Substitutions in a minibinder against a Pseudomonas aeruginosa Hpt domain-containing protein

The target is an Hpt domain-containing protein from Pseudomonas aeruginosa.

Target sequence: MEAITGGEPAALQRLLETLLASSRDDRTRLAELLELADLQGVAELAHRIKGAARVVGSSLLVESCSCLEKACQNPSESSERIANLASSLEGRLSAFEISISTELAKL

Starting binder sequence: HMSKKEKKKKKLFEKAAEILLRIRINANGEGGGSSSADELEEAEDANERFVEALAEAEDDEPAEVFKEFANQ

Predicted structure:
């Protein structure tokens, strides 16, 4: 795309591609932080993902992010529960990516 | 009496909001719980502010407005 386009479909496509890329990056970063056992990093990432979840209006994703964030900040929380909450968040991000891809196909 | 540019921008913002609504409905599987009332209201408020910011954005680029709001 060489010229400025005022087309509504192009702007919407760029929005959806940005949402998709953001979600994929978040899943990759989540896995990296968990591998490093960087729970502060996981909590900070969950907090940022929650910001995006609020913009798109997903209450289930907001709740998943909040649960993971709180668990990472709780010294008494088991590593097994944190892993389960992180796996749940990964799954919800994957579901959002599928939904975004469906909308991209519709243009 | 809105200008042609303003009508075009409003229509873009309305379509973006429709798409975001479908994305969350399809991704969530319609699974709102009892606690969803407070979170739904908060999510709707945030979405409304995003849609308002899109309408005010000078360069009319929804992807950049989303990045700005998501990083707060």
């Amino acid at each position: 795309m060489e010229a400025i386009t005022g087309g509504e479909p192009a702007a919407l496509q760029r929005l959806l591609e940005t949402l998709l890329a953001s979600s994929r990056d978040d899943r990759t970063r989540l896995a990296e932080l968990l591998e490093l056992a960087d729970l502060q990093g996981v909590a900070e990432l969950a907090h940022r993902i929650k910001g995006a979840a609020r913009v798109v209006g997903s209450s289930l994703l907001v709740e998943s992010c909040s649960c993971l964030e709180k668990a990472c900040q709780n010294p008494s929380e088991s590593s097994e529960r944190i892993a389960n909450l992180a796996s749940s968040l990964e799954g919800r991000l994957s579901a959002f990516e599928i939904s975004i891809s469906t909308e991209l196909a519709k243009l | 009496h809105m200008s042609k540019k303003e009508k075009k921008k409003k229509k873009l913002f309305e379509k973006a909001a429709e798409i975001l609504l479908r994305i969350r409905i399809n991704a969530n599987g319609e699974g709102g719980g009892s606690s969803s009332a407070d979170e739904l209201e908060e999510a709707e408020d945030a979405n409304e502010r995003f849609v308002e910011a899109l309408a005010e954005a000078e360069d009319d680029e929804p992807a950049e407005v989303f990045k700005e709001f998501a990083n707060q």

All structures and binding outcomes described here are computational predictions, and none comes from an assay.

With K15→S and P62→N installed, the binder is predicted to be far inferior to the starting design, which remains the running best. Binder K15 originally lies against target L12, and binder P62, in helix 3, against target A11 and L15. The variant cannot be placed reliably on the target. Small polar side chains may cover this nonpolar patch poorly, although the two effects cannot be separated.

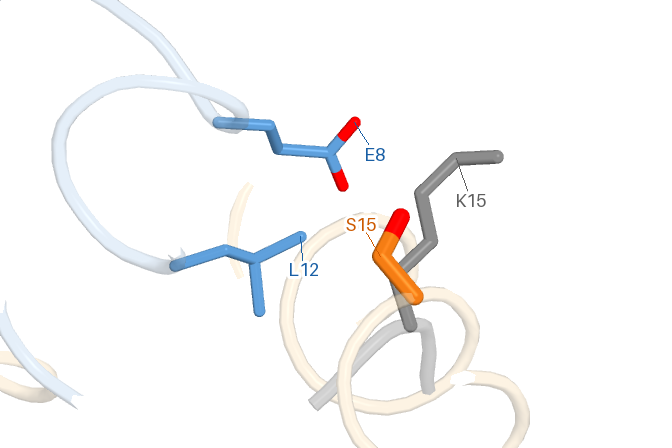
Binder K15→S near target E8 and L12, with the old side chain gray, the new one orange and target residues blue. Only one of the repeated predictions is pictured each time, with dashes for its possible hydrogen bonds; the text follows the consensus of the predictions, so the two can differ.

The predicted binding verdict for A43→G with E61→Y is a worsening. In helix 2, binder A43 rests on target G57, whereas glycine only grazes target R54. Binder E61, in a loop, forms a salt bridge with target R14, and tyrosine finds no lasting partner. Either the lost charge pair or a helix made more flexible by glycine could be responsible.

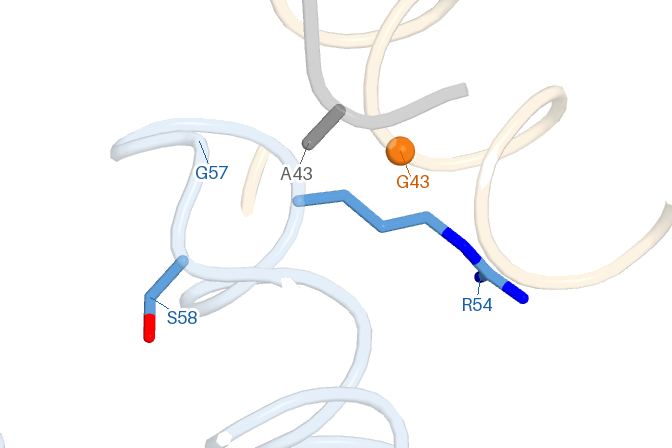
Binder A43→G with target R54, G57 and S58.

As a variant of the running best, L12→S with R24→I is a weaker binder in the prediction. Binder L12 touches target E8, A11 and L12, of which serine reaches only E8. Binder I24 meets target S58 and F96 but lacks the arginine's hydrogen bond to the target V56 backbone. Contacts gained elsewhere apparently do not offset these losses along helix 1.

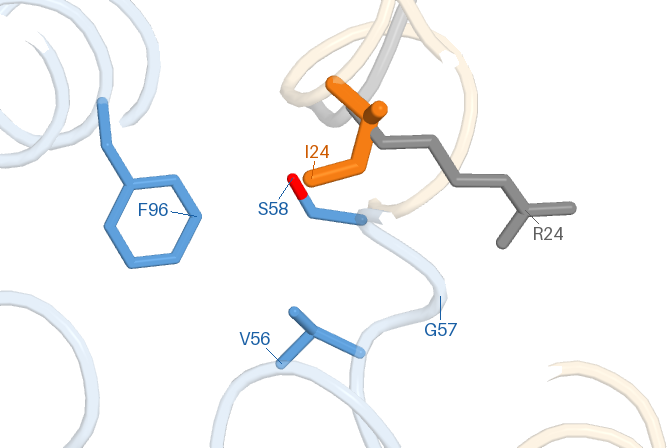
Binder R24→I with target V56, G57, S58 and F96.

With R22→L and K67→E installed, the binder is expected to be far inferior, and no dependable binding geometry emerges. Leucine cannot keep the salt bridge from binder R22 to target E103, although it removes a positive charge near target K106. K67→E reverses the charge of a side chain resting on target T18. Either change could unsettle the complex.

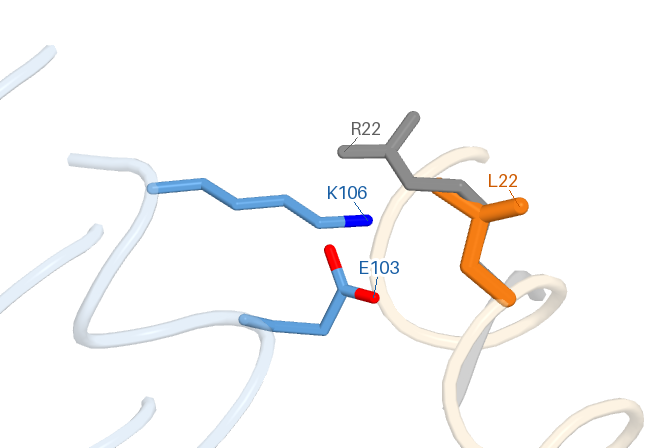
Binder R22→L with target E103 and K106.

For F66→A, the computed verdict is greatly worsened binding. From helix 3, binder F66 reaches into a largely hydrophobic surface formed by target L15, T18, L19, A52 and V55. The alanine variant has no well-defined position on the target. Because this substitution stands alone, it suggests that the ring is an anchor, filling space that a methyl group leaves empty.

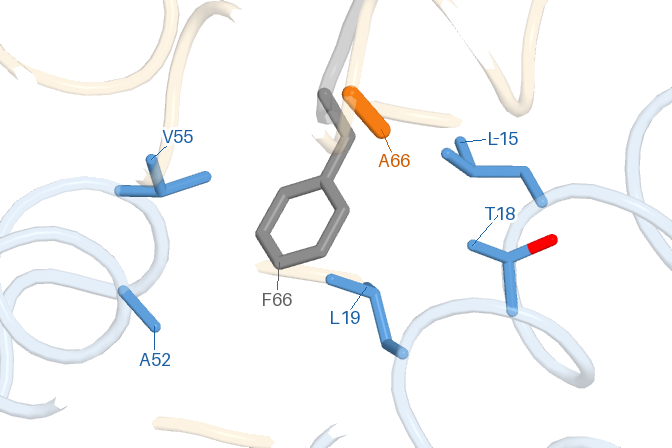
Binder F66→A with target L15, T18, L19, A52 and V55.

As a variant of the running best, P62→D with A70→F is predicted to bind far more weakly. Its placement is too uncertain to assign new contacts. Aspartate would bring a charge to where binder P62 meets target A11 and L15, and phenylalanine may be too large for the spot where binder A70 meets target A52.

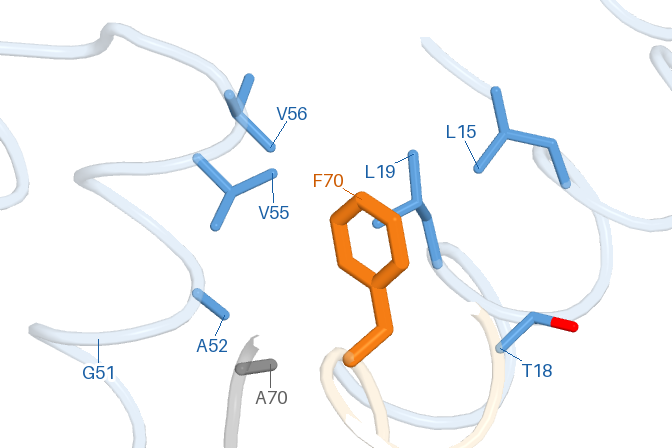
Binder A70→F with target L15, T18, L19, G51, A52, V55 and V56.

Carrying I19→V and E61→R, the binder is modelled as inferior. Binder I19 contacts target L12, L16 and E103, and the shorter valine no longer reaches target L12, which also loses its contact with binder L12. At binder position 61, arginine replaces the salt-bridge partner of target R14 with a like charge and makes no stable contact. Thinner packing and the lost charge pair are both plausible causes.

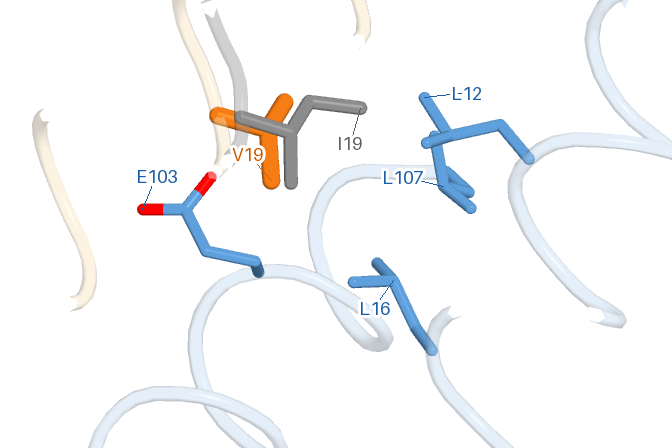
Binder I19→V with target L12, L16, E103 and L107.

Predicted binding worsens with I23→L and R24→Y. Binder L23 keeps the isoleucine's neighbors, target F96, S99, I100 and E103, but loses the backbone hydrogen bond to S99. Binder Y24 stays against target G57 and S58 without bonding to the V56 backbone. Binder P62 and F66 also shed contacts, which may mean that the altered fit of helix 1 is felt in helix 3.

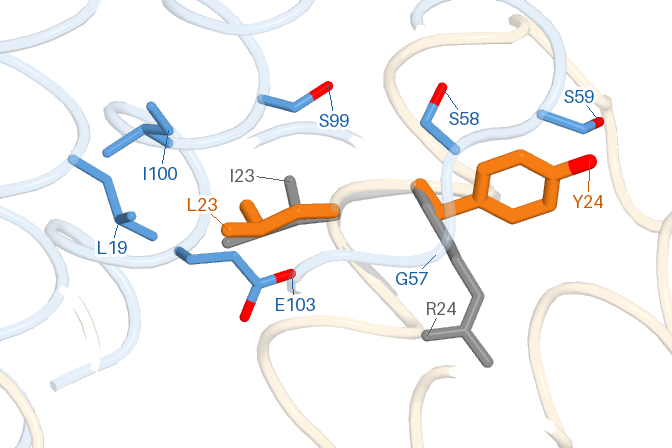
Binder I23→L and R24→Y with target L19, G57, S58, S59, S99, I100 and E103.

As a variant of the running best, K8→E with E39→I is a stronger predicted binder, and both substitutions are carried forward. Binder position 8 has no persistent target contact before or after. Binder E39 lies near target E63, so isoleucine may help by removing repulsion, though it makes no firm contact in this model and its effect is not isolated. Elsewhere, binder A27 gains target A95, while binder A46, N47 and P62 lose contacts.

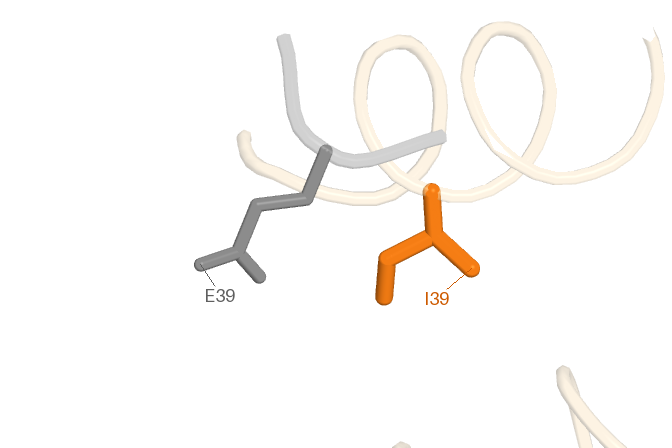
Binder E39→I, with the old binder laid onto the new pose and no target residue near enough to draw.

With R24→A and N28→D installed, the binder is predicted to be far superior and becomes the running best. Binder A24 gives up the arginine's hydrogen bonds but still sits against target V56 and G57. Binder N28 touches only target L60 in the preceding design, whereas D28 also hydrogen-bonds to target S58 and to the backbone of S59 and L60. A carboxylate suits the exposed backbone amides at the start of a helix, and the smaller neighbor may give it room, but neither substitution is tested alone.

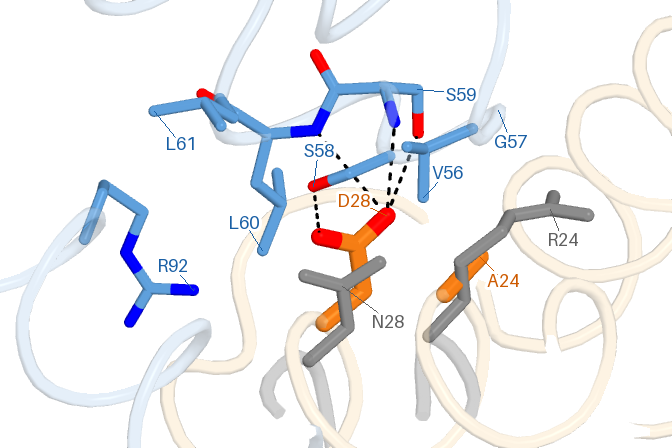
Binder N28→D and R24→A with target V56, G57, S58, S59, L60, L61 and R92.

The computed verdict on I23→M with F66→Y is worsened binding. Binder M23 retains the contacts of isoleucine, including the backbone hydrogen bond to target S99. Binder Y66 keeps target L15, L19 and V55 but loses A52 and V56. The added hydroxyl may fit this hydrophobic site poorly, although a cost from the more flexible methionine cannot be excluded.

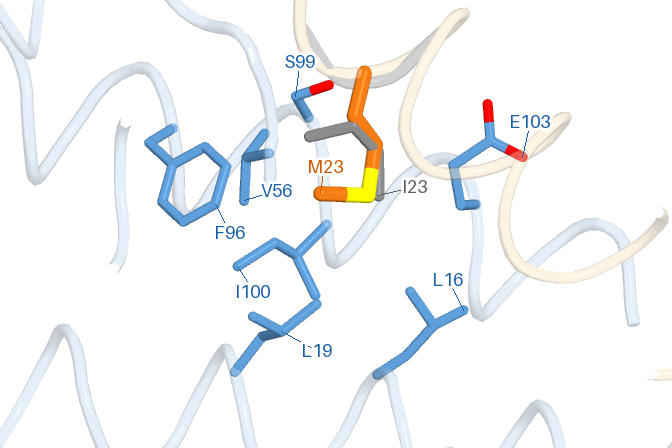
Binder I23→M with target L16, L19, V56, F96, S99, I100 and E103.

Relative to the running best, D28→L with A43→H is expected to be a much weaker binder. Binder L28 still touches target L60, but its side chain cannot form the aspartate's hydrogen bonds. Binder H43 gains a hydrogen bond to the target V56 backbone, while binder A24 and F66 lose contact with that valine. The result is consistent with an important role for D28, though crowding by histidine may contribute.

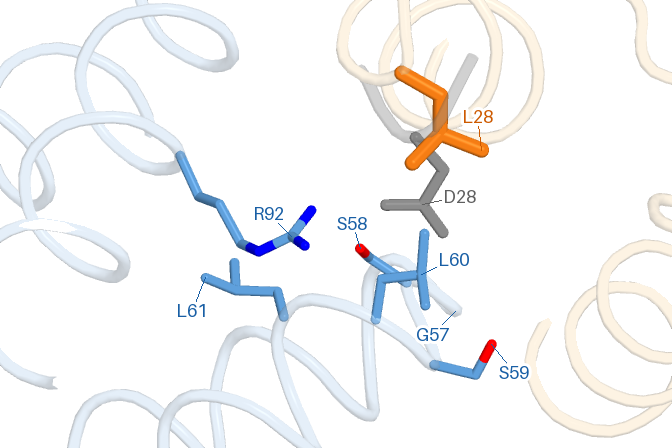
Binder D28→L with target G57, S58, S59, L60, L61 and R92.

With S35→V installed, the binder is predicted to be superior, and it becomes the running best. Neither serine nor valine at this binder loop position makes sustained contact with the target. Binder E30, however, gains a salt bridge with target R92. The benefit is probably indirect, with the branched valine perhaps favoring a loop shape that brings these charges together.

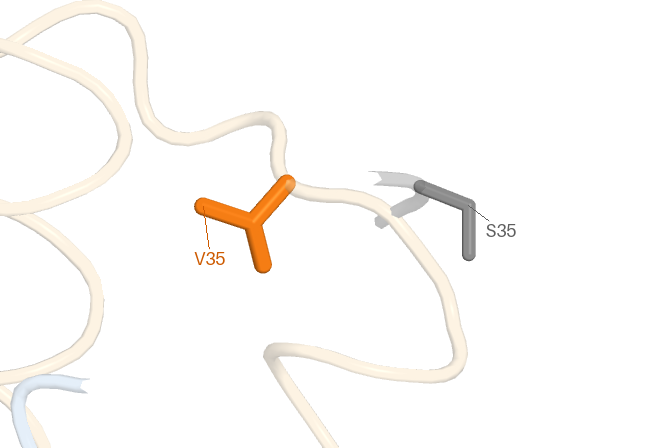
Binder S35→V, with the old binder superposed on the new pose and no target residue within drawing range.

The verdict for N47→Q is a large drop in predicted binding. Neither amide, in binder helix 2, holds a target contact in this background. The bridge from binder E30 to target R92 disappears, while binder A24 and E42 gain contacts with target S58 and S59, respectively. These changes do not clearly explain so large an effect.

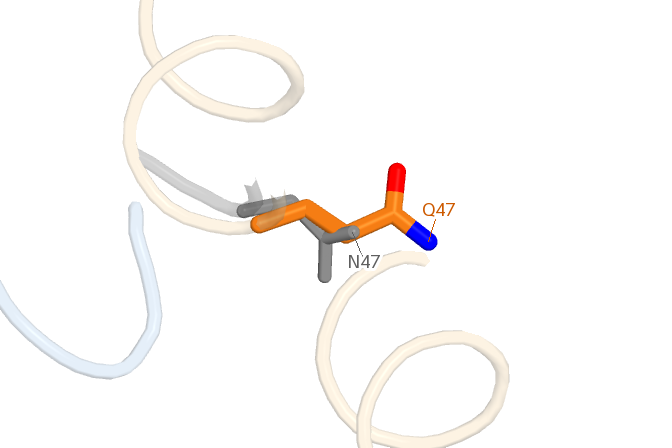
Binder N47→Q, with no target residue close enough to show.

As a variant of the running best, K11→R with A63→P is computed to be a far weaker binder. Binder position 11 stays free of regular target contact, while position 63 moves from target L15 to A52 as the binder shifts. New contacts form, but the salt bridges from binder E30 to target R92 and from binder E61 to target R14 are lost. Proline, with its constrained backbone and missing amide hydrogen, may distort the beginning of helix 3.

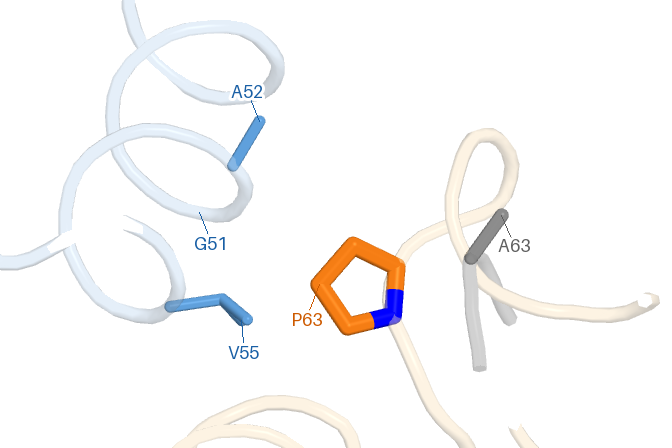
Binder A63→P with target G51, A52 and V55, the old binder laid onto the new pose.

With A27→L and A63→P installed, the binder is predicted to be far inferior. Binder L27 adds target S58 and A95 to the alanine's contact with F96, but binder I23 loses its backbone hydrogen bond to target S99, and binder E30 its salt bridge. Binder P63 again lands on target A52 in a displaced complex, which points to proline as the likely source of the movement.

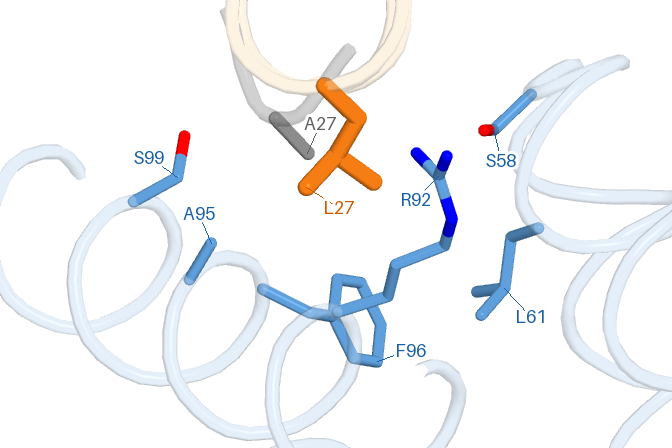
Binder A27→L with target S58, L61, R92, A95, F96 and S99.

Modelled binding worsens sharply with A16→V. Binder A16, in helix 1, only brushes target L12 and L15. Valine engages both more fully, but binder A63 loses its contact with target L15. A branched side chain may wedge apart surfaces that alanine lets close, and valine is also less favorable in a helix.

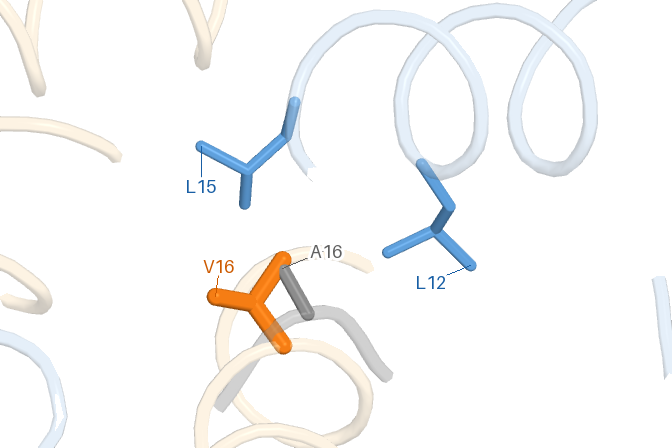
Binder A16→V with target L12 and L15.

As a variant of the running best, A27→L alone is a far weaker predicted binder, so leucine is costly even without the proline. It again touches target S58, A95 and F96, where alanine touches only F96. Target S99 loses its hydrogen bond with the backbone of binder I23 and bonds to binder N26 instead. The extra bulk probably disturbs the close seating of helix 1.

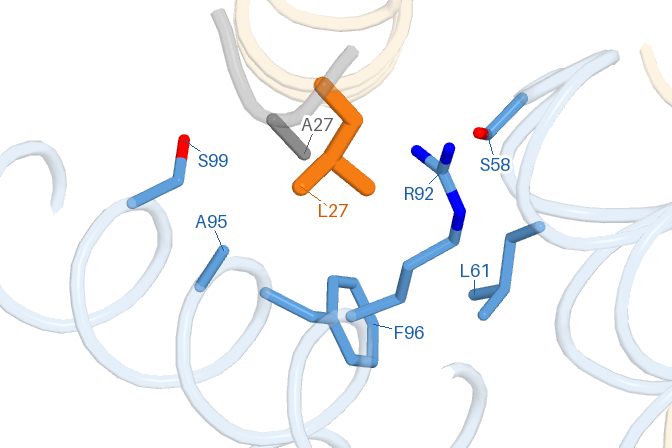
Binder A27→L among target S58, L61, R92, A95, F96 and S99.

The best design overall carries K8→E, R24→A, N28→D, S35→V and E39→I. It is predicted to bind far better than the starting design, and its interface is modelled with confidence.

Final binder sequence: HMSKKEKEKKKLFEKAAEILLRIAINADGEGGGSVSADILEEAEDANERFVEALAEAEDDEPAEVFKEFANQ

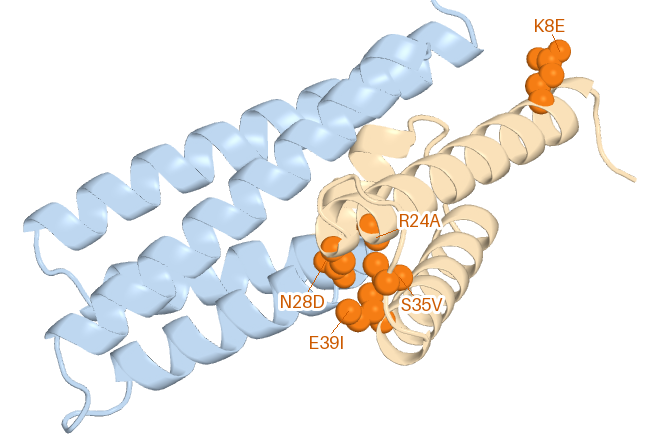
The final complex, with the target pale blue, the binder pale orange and side chains that differ from the start shown as orange spheres.

The predictions favor a binder that covers the target's hydrophobic surface from two helices. In helix 3, binder position 66 calls for phenylalanine against target L15, L19, A52, V55 and V56. In helix 1, binder L12, I19 and I23 supply aliphatic side chains for target A11, L12, L16, F96 and I100, although the evidence for each comes from paired substitutions. Where the helix approaches closely, small residues are favored: alanine at binder positions 16 and 27 and, together with D28, at 24.

Around this core, the predictions favor acidic side chains with specific partners. Binder D28 hydrogen-bonds to the target segment from S58 to L60, and binder E30 and E61 pair with target R92 and R14. The best design also keeps basic binder R22 opposite target E103, has an uncharged residue at binder position 39, where glutamate lies near target E63, and uses valine at binder loop position 35.

The predictions disfavor removing the ring at binder position 66, adding bulk at 16 or 27, lengthening N47 to glutamine and, less certainly, placing proline at 63 or polar residues at 62. Additional contacts alone are a poor guide, since both V16 and L27 in the binder touch more of the target while greatly weakening predicted binding.